The surface this nanobody covers on its target, a DUF86 domain-containing protein from Clostridiaceae, is built from helices. It includes a glutamate-rich stretch near the N-terminus, a tyrosine near an arginine, and a patch of leucine, isoleucine and valine side chains bordered by polar groups.

Target sequence: MNQNENIEILSEAVGYCEKLYSGMNKMVINISERNLIDIETYFKNILEGFNWVLEVSVYASRIIGEKLDLKQIQEKIQKYIDGYNNLDLLYVADVVEFELMPQVEIFYDIINRTLSNI

Starting nanobody: EVQLVESGGGVVQPGGSLRLSCAASGFTLSRYIMYWYRQAAGIERELIAAIFPRGGTNYVDSVKGRFTISRDNSENTMYLQMNSLRAEDTGLYYCARFLIDSDGTKAIIEFIWGQGTLVTVSS

The two are predicted to dock like this:
Amino acid sequence: MNQNENIEILSEAVGYCEKLYSGMNKMVINISERNLIDIETYFKNILEGFNWVLEVSVYASRIIGEKLDLKQIQEKIQKYIDGYNNLDLLYVADVVEFELMPQVEIFYDIINRTLSNI
Amino acid sequence: EVQLVESGGGVVQPGGSLRLSCAASGFTLSRYIMYWYRQAAGIERELIAAIFPRGGTNYVDSVKGRFTISRDNSENTMYLQMNSLRAEDTGLYYCARFLIDSDGTKAIIEFIWGQGTLVTVSS
């Protein structure tokens, strides 16, 4: 058993936020260039990664006594899912760039600040 | 469906001990971060302990050294052993999991709580 598992998960999530952000930006660019090869894989991987970072961020936020706006975050994820299911990929790119990527920046900040306080 | 059921609360004297249980159904408890929260009268629920998938644990300062979180994966059950109980530990104790369920049609993001089990520490 790892006695510092919370620190390990927080540290992994910091690094993963950077990878997730980069992947989101690549999806946005690919859509703008009409490169839709593996678009379903991008959609699923970004959703899974965002959800994982969200889970870690919820833990982090409770440690430092800050609240994430879970209703607002849920709405952003819902727009992402709805846009993809409606095949409105330009809308999906907008949601990723202007809603999900800024949300990942918030997660990154909360997780880093939690690591600094423990 | 995801459900959590707490048990083991009761009335105990200061300095006494209690063991709370949290039975999980609808998911494998050891795959998620699991939480214990408590709620005293007039106060918001507060995090007191967490157990992580690989068995690591974390406690708030007010319970460190007195409370121990553990689990039995074969029974899909989490426990909170509470020793050296104090009056300030009186409250309703909840186990919780943060649920993210986004199967490609609807995003559901919420804490799942049990009903709670009451712990009263009084002389």

Residues are numbered sequentially along each chain, not by an antibody scheme. Every structure here, and every verdict on whether binding rises, falls or holds, is computed rather than measured. Each variant is compared with the parent sequence, the best design up to that point.

Problem: What does F52V in the binder's CDR2 do to the predicted strength of the complex?

Solution: Strengthens it greatly. F52 lies against target E5, N6, I9 and Y59, while valine keeps only Y59. Binder L47 now meets target R62, binder A50 meets target Y59, and the backbone of binder T57 hydrogen-bonds to target N6, although binder R54 and G55 give up polar contacts with target E5. The smaller side chain probably lets this face of the nanobody settle better. F52V enters the parent sequence.

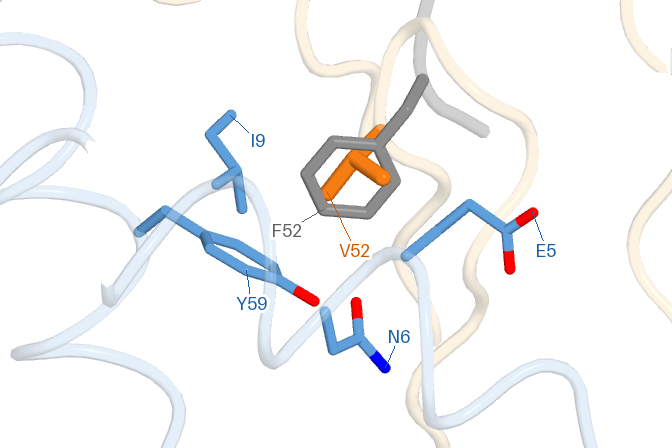
F52V beside target E5, N6, I9 and Y59, with the old side chain gray, the new one orange and target residues blue. These views use one predicted model apiece and draw its polar contacts as dashes; the text goes by what most predictions agree on, which may be fewer bonds.

Problem: Tell me plainly whether I100W with T105F, both in CDR3, helps or harms predicted binding.

Solution: Harms, so neither is kept. I100 rests on target N51, L54 and E55, whereas tryptophan retains only N51. F105 preserves the backbone hydrogen bond to target Q78, but binder I109 loses target I77. The indole may fit poorly, though either edit could be responsible.

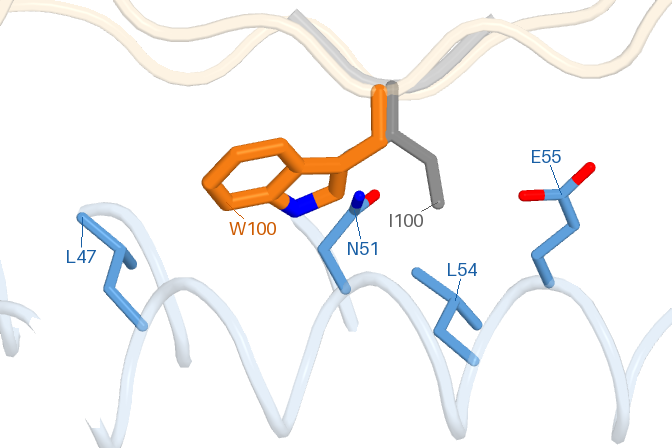
I100W with target L47, N51, L54 and E55.

Problem: Should I expect Y35F in CDR1 and T57A in CDR2 to leave binding intact, or change it?

Solution: Expect a change for the worse, so the parent sequence stands. F35 still touches target Y59 and adds R62, and A57 keeps the backbone bond to target N6. Binder I109 trades target I77 for L70. Both edits remove a hydroxyl, but the contacts do not explain the decline.

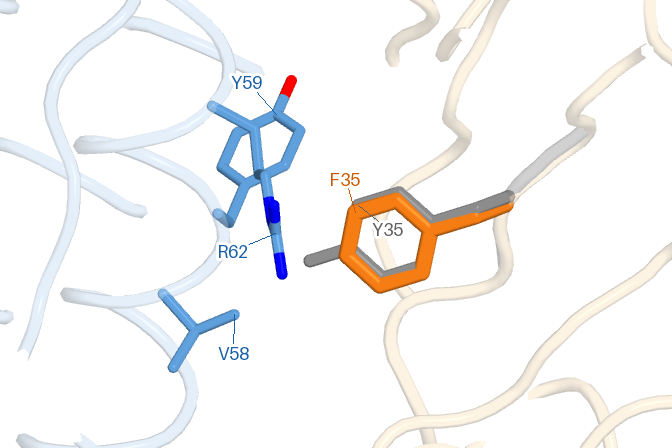
Y35F with target V58, Y59 and R62.

Problem: Does modelled binding rise after A107R in CDR3?

Solution: No, it falls sharply, and alanine stays. A107 sits against target I77 and Q78. Arginine keeps the backbone bonds to target Q74 and Q78 and reaches target L47 and N51, but binder I100, G104 and I109 lose target E55, N85 and I73, respectively. The long side chain seems to make its new contacts at the expense of the surrounding loop.

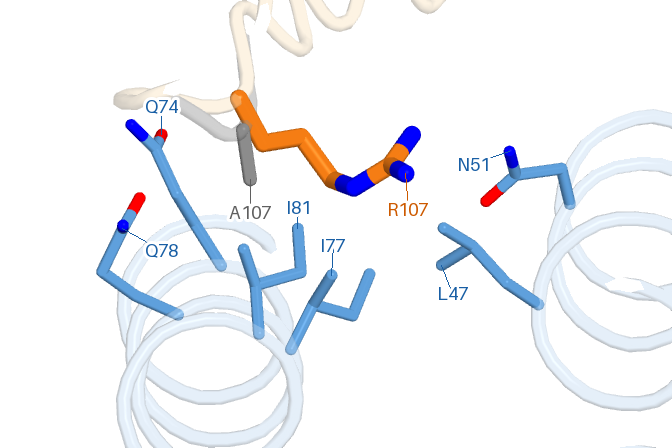
A107R among target L47, N51, Q74, I77, Q78 and I81.

Problem: What do Y32H in CDR1 and R54Y in CDR2 do to computed affinity?

Solution: Nothing notable, and neither is adopted. Residue 32 only grazes target E55 either way. Y54 merely brushes target E5 and forfeits arginine's salt bridges to target E8 and E12. Contacts with target R62 and I63 also go. New backbone hydrogen bonds, from binder I33 to target E55 and binder G56 to target E5, may compensate.

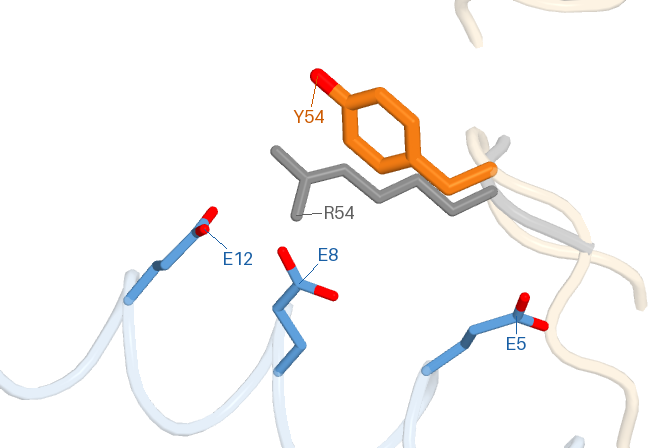
R54Y with target E5, E8 and E12.

Problem: Does I33V in CDR1, together with G56P in CDR2, help or harm predicted binding?

Solution: Harms it badly, and both are dropped. V33 keeps the contact with target Y59, while proline presses on target N2, E5 and N6, which glycine hardly reaches. Binder Y35 loses target Y59, binder R54 loses its packing on target E5, and binder T57 loses its bond to target N6. Proline's rigid backbone may distort CDR2, though it is not tested alone.

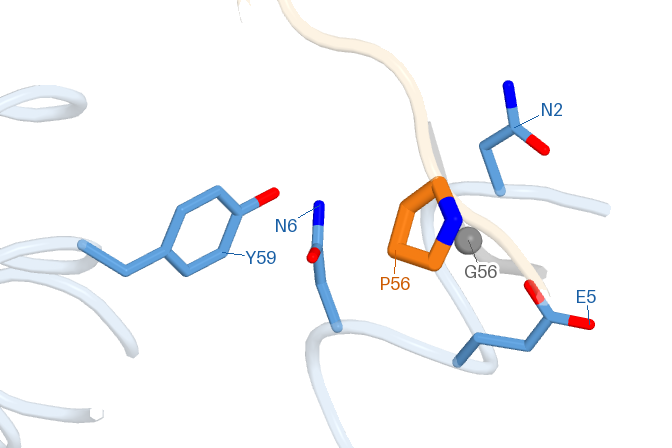
G56P with target N2, E5, N6 and Y59.

Problem: Should I expect binding to stay the same with V52P in CDR2 and F98V in CDR3?

Solution: No, expect it to be much weaker, so neither carries forward. Residue 52 shifts from target Y59 to I9, and CDR2 loses contacts with target E5, N6 and E8. F98 spans target L54, E55, V58 and L70, but valine reaches only V58. Both loops plausibly suffer, despite new contacts between binder I33 and target E55.

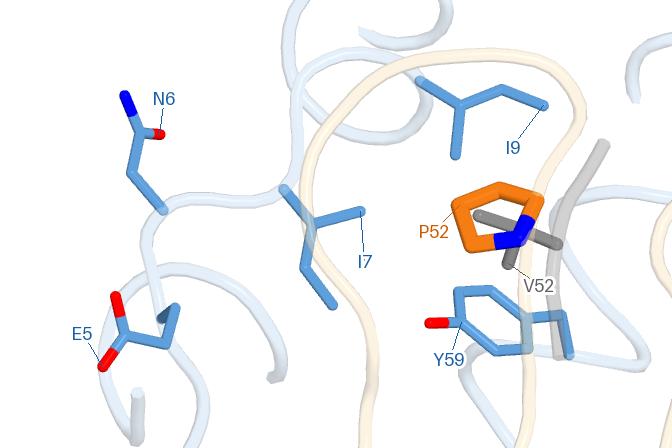
V52P with target E5, N6, I7, I9 and Y59.

Problem: Determine whether predicted binding rises after T105G in CDR3.

Solution: Yes, it rises, and T105G joins the parent sequence. Threonine and glycine both bond to target Q78 through the backbone. Binder I33 gains a backbone bond to target E55, while binder G104 loses its own to target N85. Glycine's flexibility may ease the loop's turn, although the local contacts show no clear gain.

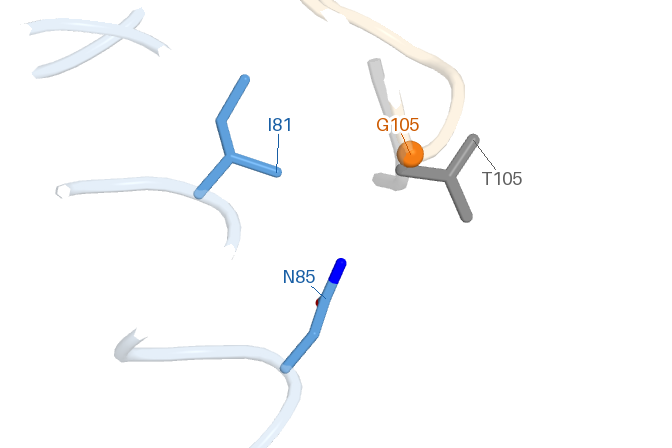
T105G with target I81 and N85.

Problem: What do G55I in CDR2 and K106Y in CDR3 do to the modelled strength of the complex?

Solution: Weaken it severely, and both are discarded. In the parent sequence, G55 only skims target N2, and K106 only skims target Q78. The variant cannot be placed reliably on the target, so its contacts offer no explanation. CDR2 may need a glycine here, but that is conjecture.

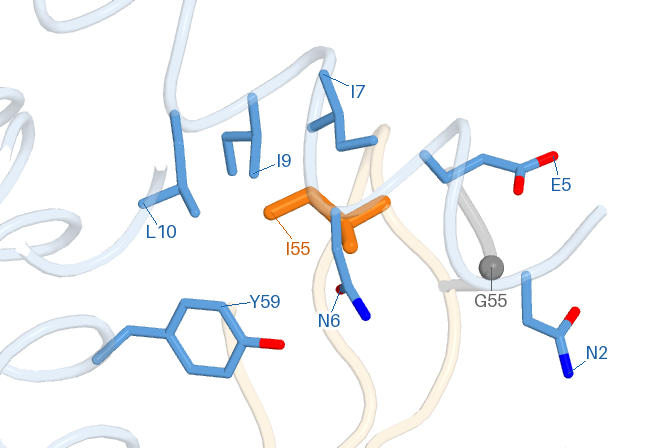
G55I laid onto the pose of the parent sequence, near target N2, E5, N6, I9 and Y59.

Problem: Tell me plainly whether I100V in CDR3 helps or harms computed binding.

Solution: Neither, really, so isoleucine stays. Valine is a carbon shorter yet still covers target N51, L54 and E55. Binder F98 picks up target E55 as binder I33 loses its bond to it. Either branched hydrophobic residue appears to serve.

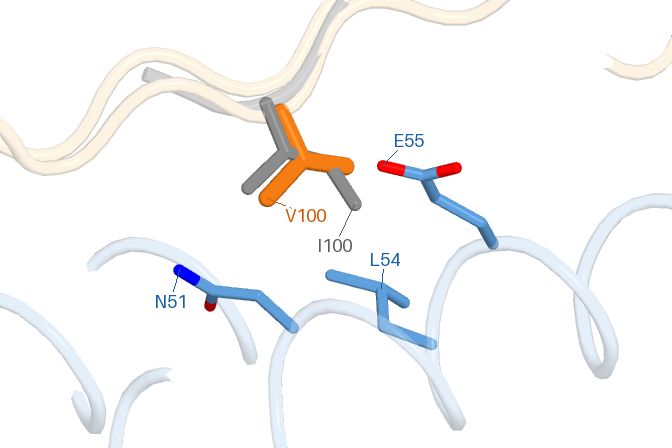
I100V with target N51, L54 and E55.

Problem: Should I expect G105L in CDR3 to leave binding intact, or change it?

Solution: Expect it to weaken, so glycine remains. The backbone bond to target Q78 survives, and the bond to target Q74 passes from binder A107 to I109. Leucine adds no packing, which fits the idea that this position contributes through its backbone and benefits from flexibility.

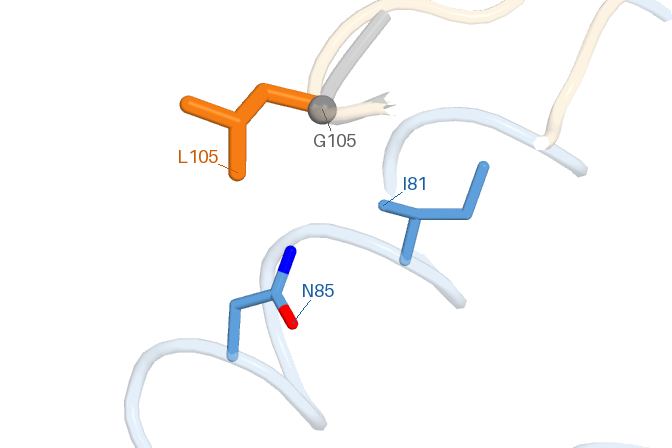
G105L with target I81 and N85.

Problem: Does predicted binding rise after Y32R in CDR1 and F98L in CDR3?

Solution: Yes, it rises, and both enter the parent sequence. Where tyrosine scarcely reaches target E55, arginine forms a salt bridge. L98 keeps target V58 but releases L54 and L70, and the backbone bond to target Q74 moves from binder A107 to I109. The charge pair is a plausible source of the gain, but no variant separates the edits.

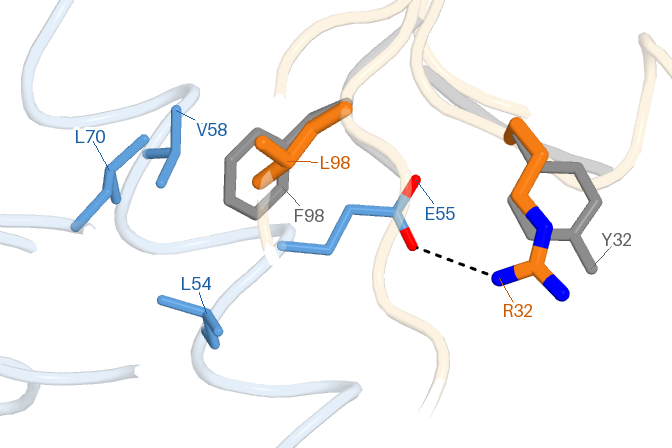
F98L and Y32R with target L54, E55, V58 and L70.

Problem: What do Y35N in CDR1 and S102K in CDR3 do to computed affinity?

Solution: Lower it greatly, so neither is retained. N35 hydrogen-bonds to target R62, which tyrosine only brushes. K102 keeps target L47 and adds I81, but lacks serine's hydrogen bond to target N51. Binder F111 also leaves target V58. Losing the short polar anchor may matter, as may losing the ring at 35.

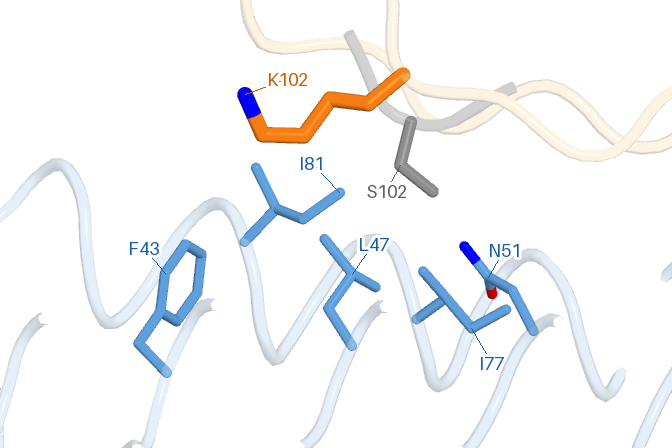
S102K with target F43, L47, N51, I77 and I81.

Problem: Does I109W in CDR3 help or harm modelled binding?

Solution: Harms it greatly, and isoleucine is kept. I109 nestles among target L54, L70, I73, Q74 and I77. Tryptophan loses L70 and I73, and its backbone bond to Q74 passes to binder A107. Binder S102 also parts from target L47 and N51, and binder A107 from target I77. The ring is probably too large for this hollow and displaces its neighbours.

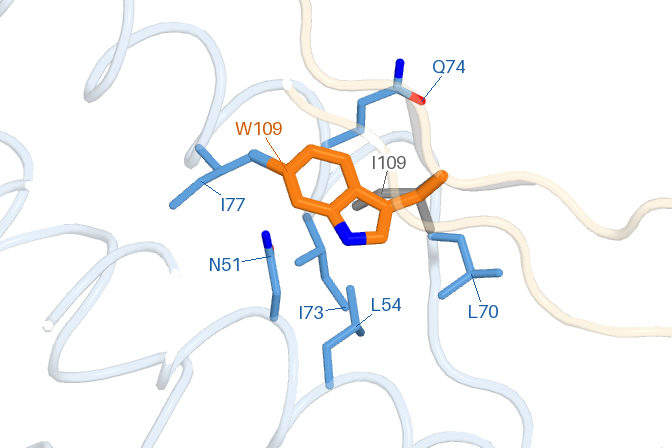
I109W among target N51, L54, L70, I73, Q74 and I77.

Problem: Should I expect A50M in CDR2 to leave binding intact, or change it?

Solution: Expect it to stay about the same, so the parent sequence is unchanged. Methionine keeps alanine's contact with target Y59 and extends to R62. There seems to be room here, but little reward for filling it.

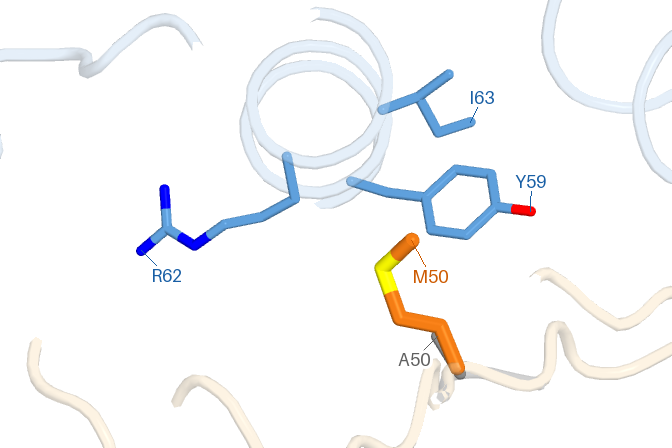
A50M with target Y59, R62 and I63.

Problem: Determine whether predicted binding rises after I100S and F111Y in CDR3.

Solution: No, it falls, and both are set aside. S100 hydrogen-bonds to target N51 but abandons L54 and E55. Y111 hydrogen-bonds to target R62 in place of phenylalanine's packing against target V58, R62 and L70. Binder N58 also loses target I63. The new polar bonds apparently do not repay the lost packing.

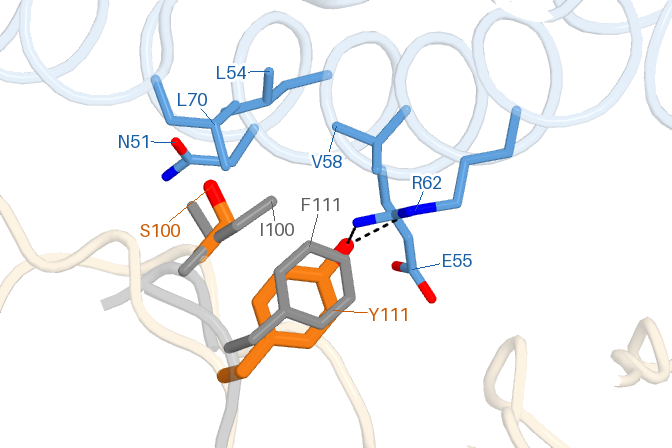
I100S and F111Y with target N51, L54, E55, V58, R62 and L70.

The best design overall carries Y32R, F52V, F98L and T105G. Its interface is modelled with confidence, and it is predicted to bind far better than the start.

Final nanobody: EVQLVESGGGVVQPGGSLRLSCAASGFTLSRRIMYWYRQAAGIERELIAAIVPRGGTNYVDSVKGRFTISRDNSENTMYLQMNSLRAEDTGLYYCARLLIDSDGGKAIIEFIWGQGTLVTVSS

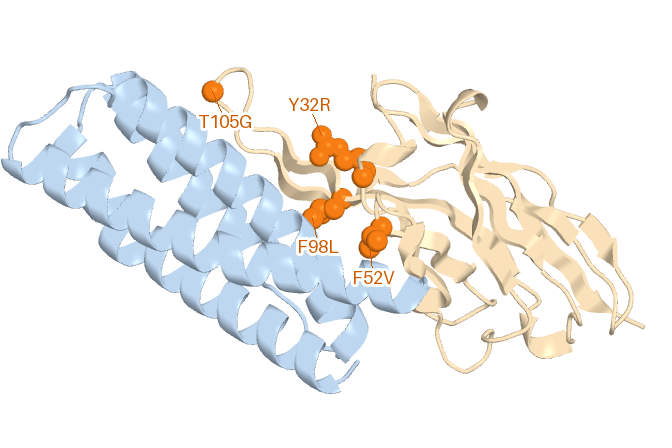
The whole final complex, with the target pale blue, the binder pale orange and side chains that differ from the start as orange spheres.

Against this target, the predictions favor a CDR3 that lays closely fitting hydrophobic side chains over target L54, V58, L70, I73 and I77: isoleucine at 109, isoleucine or valine at 100, and probably phenylalanine at 111 and leucine or phenylalanine at 98. They also favor small binder residues nearby, with G105 and A107 bonding to target Q78 through the backbone and S102 bonding to target N51.

In the other loops, they favor valine over phenylalanine at 52, beside target Y59. Arginine at 32, facing target E55, does well at least alongside F98L, while binder R54 pairs with target E8 and E12 but may be replaceable. They disfavor bulk at 105, 107 and 109. On the less certain evidence of paired edits, they also disfavor proline at 52 or 56, replacing the CDR2 glycines, and trading hydrophobic packing for hydrogen bonds.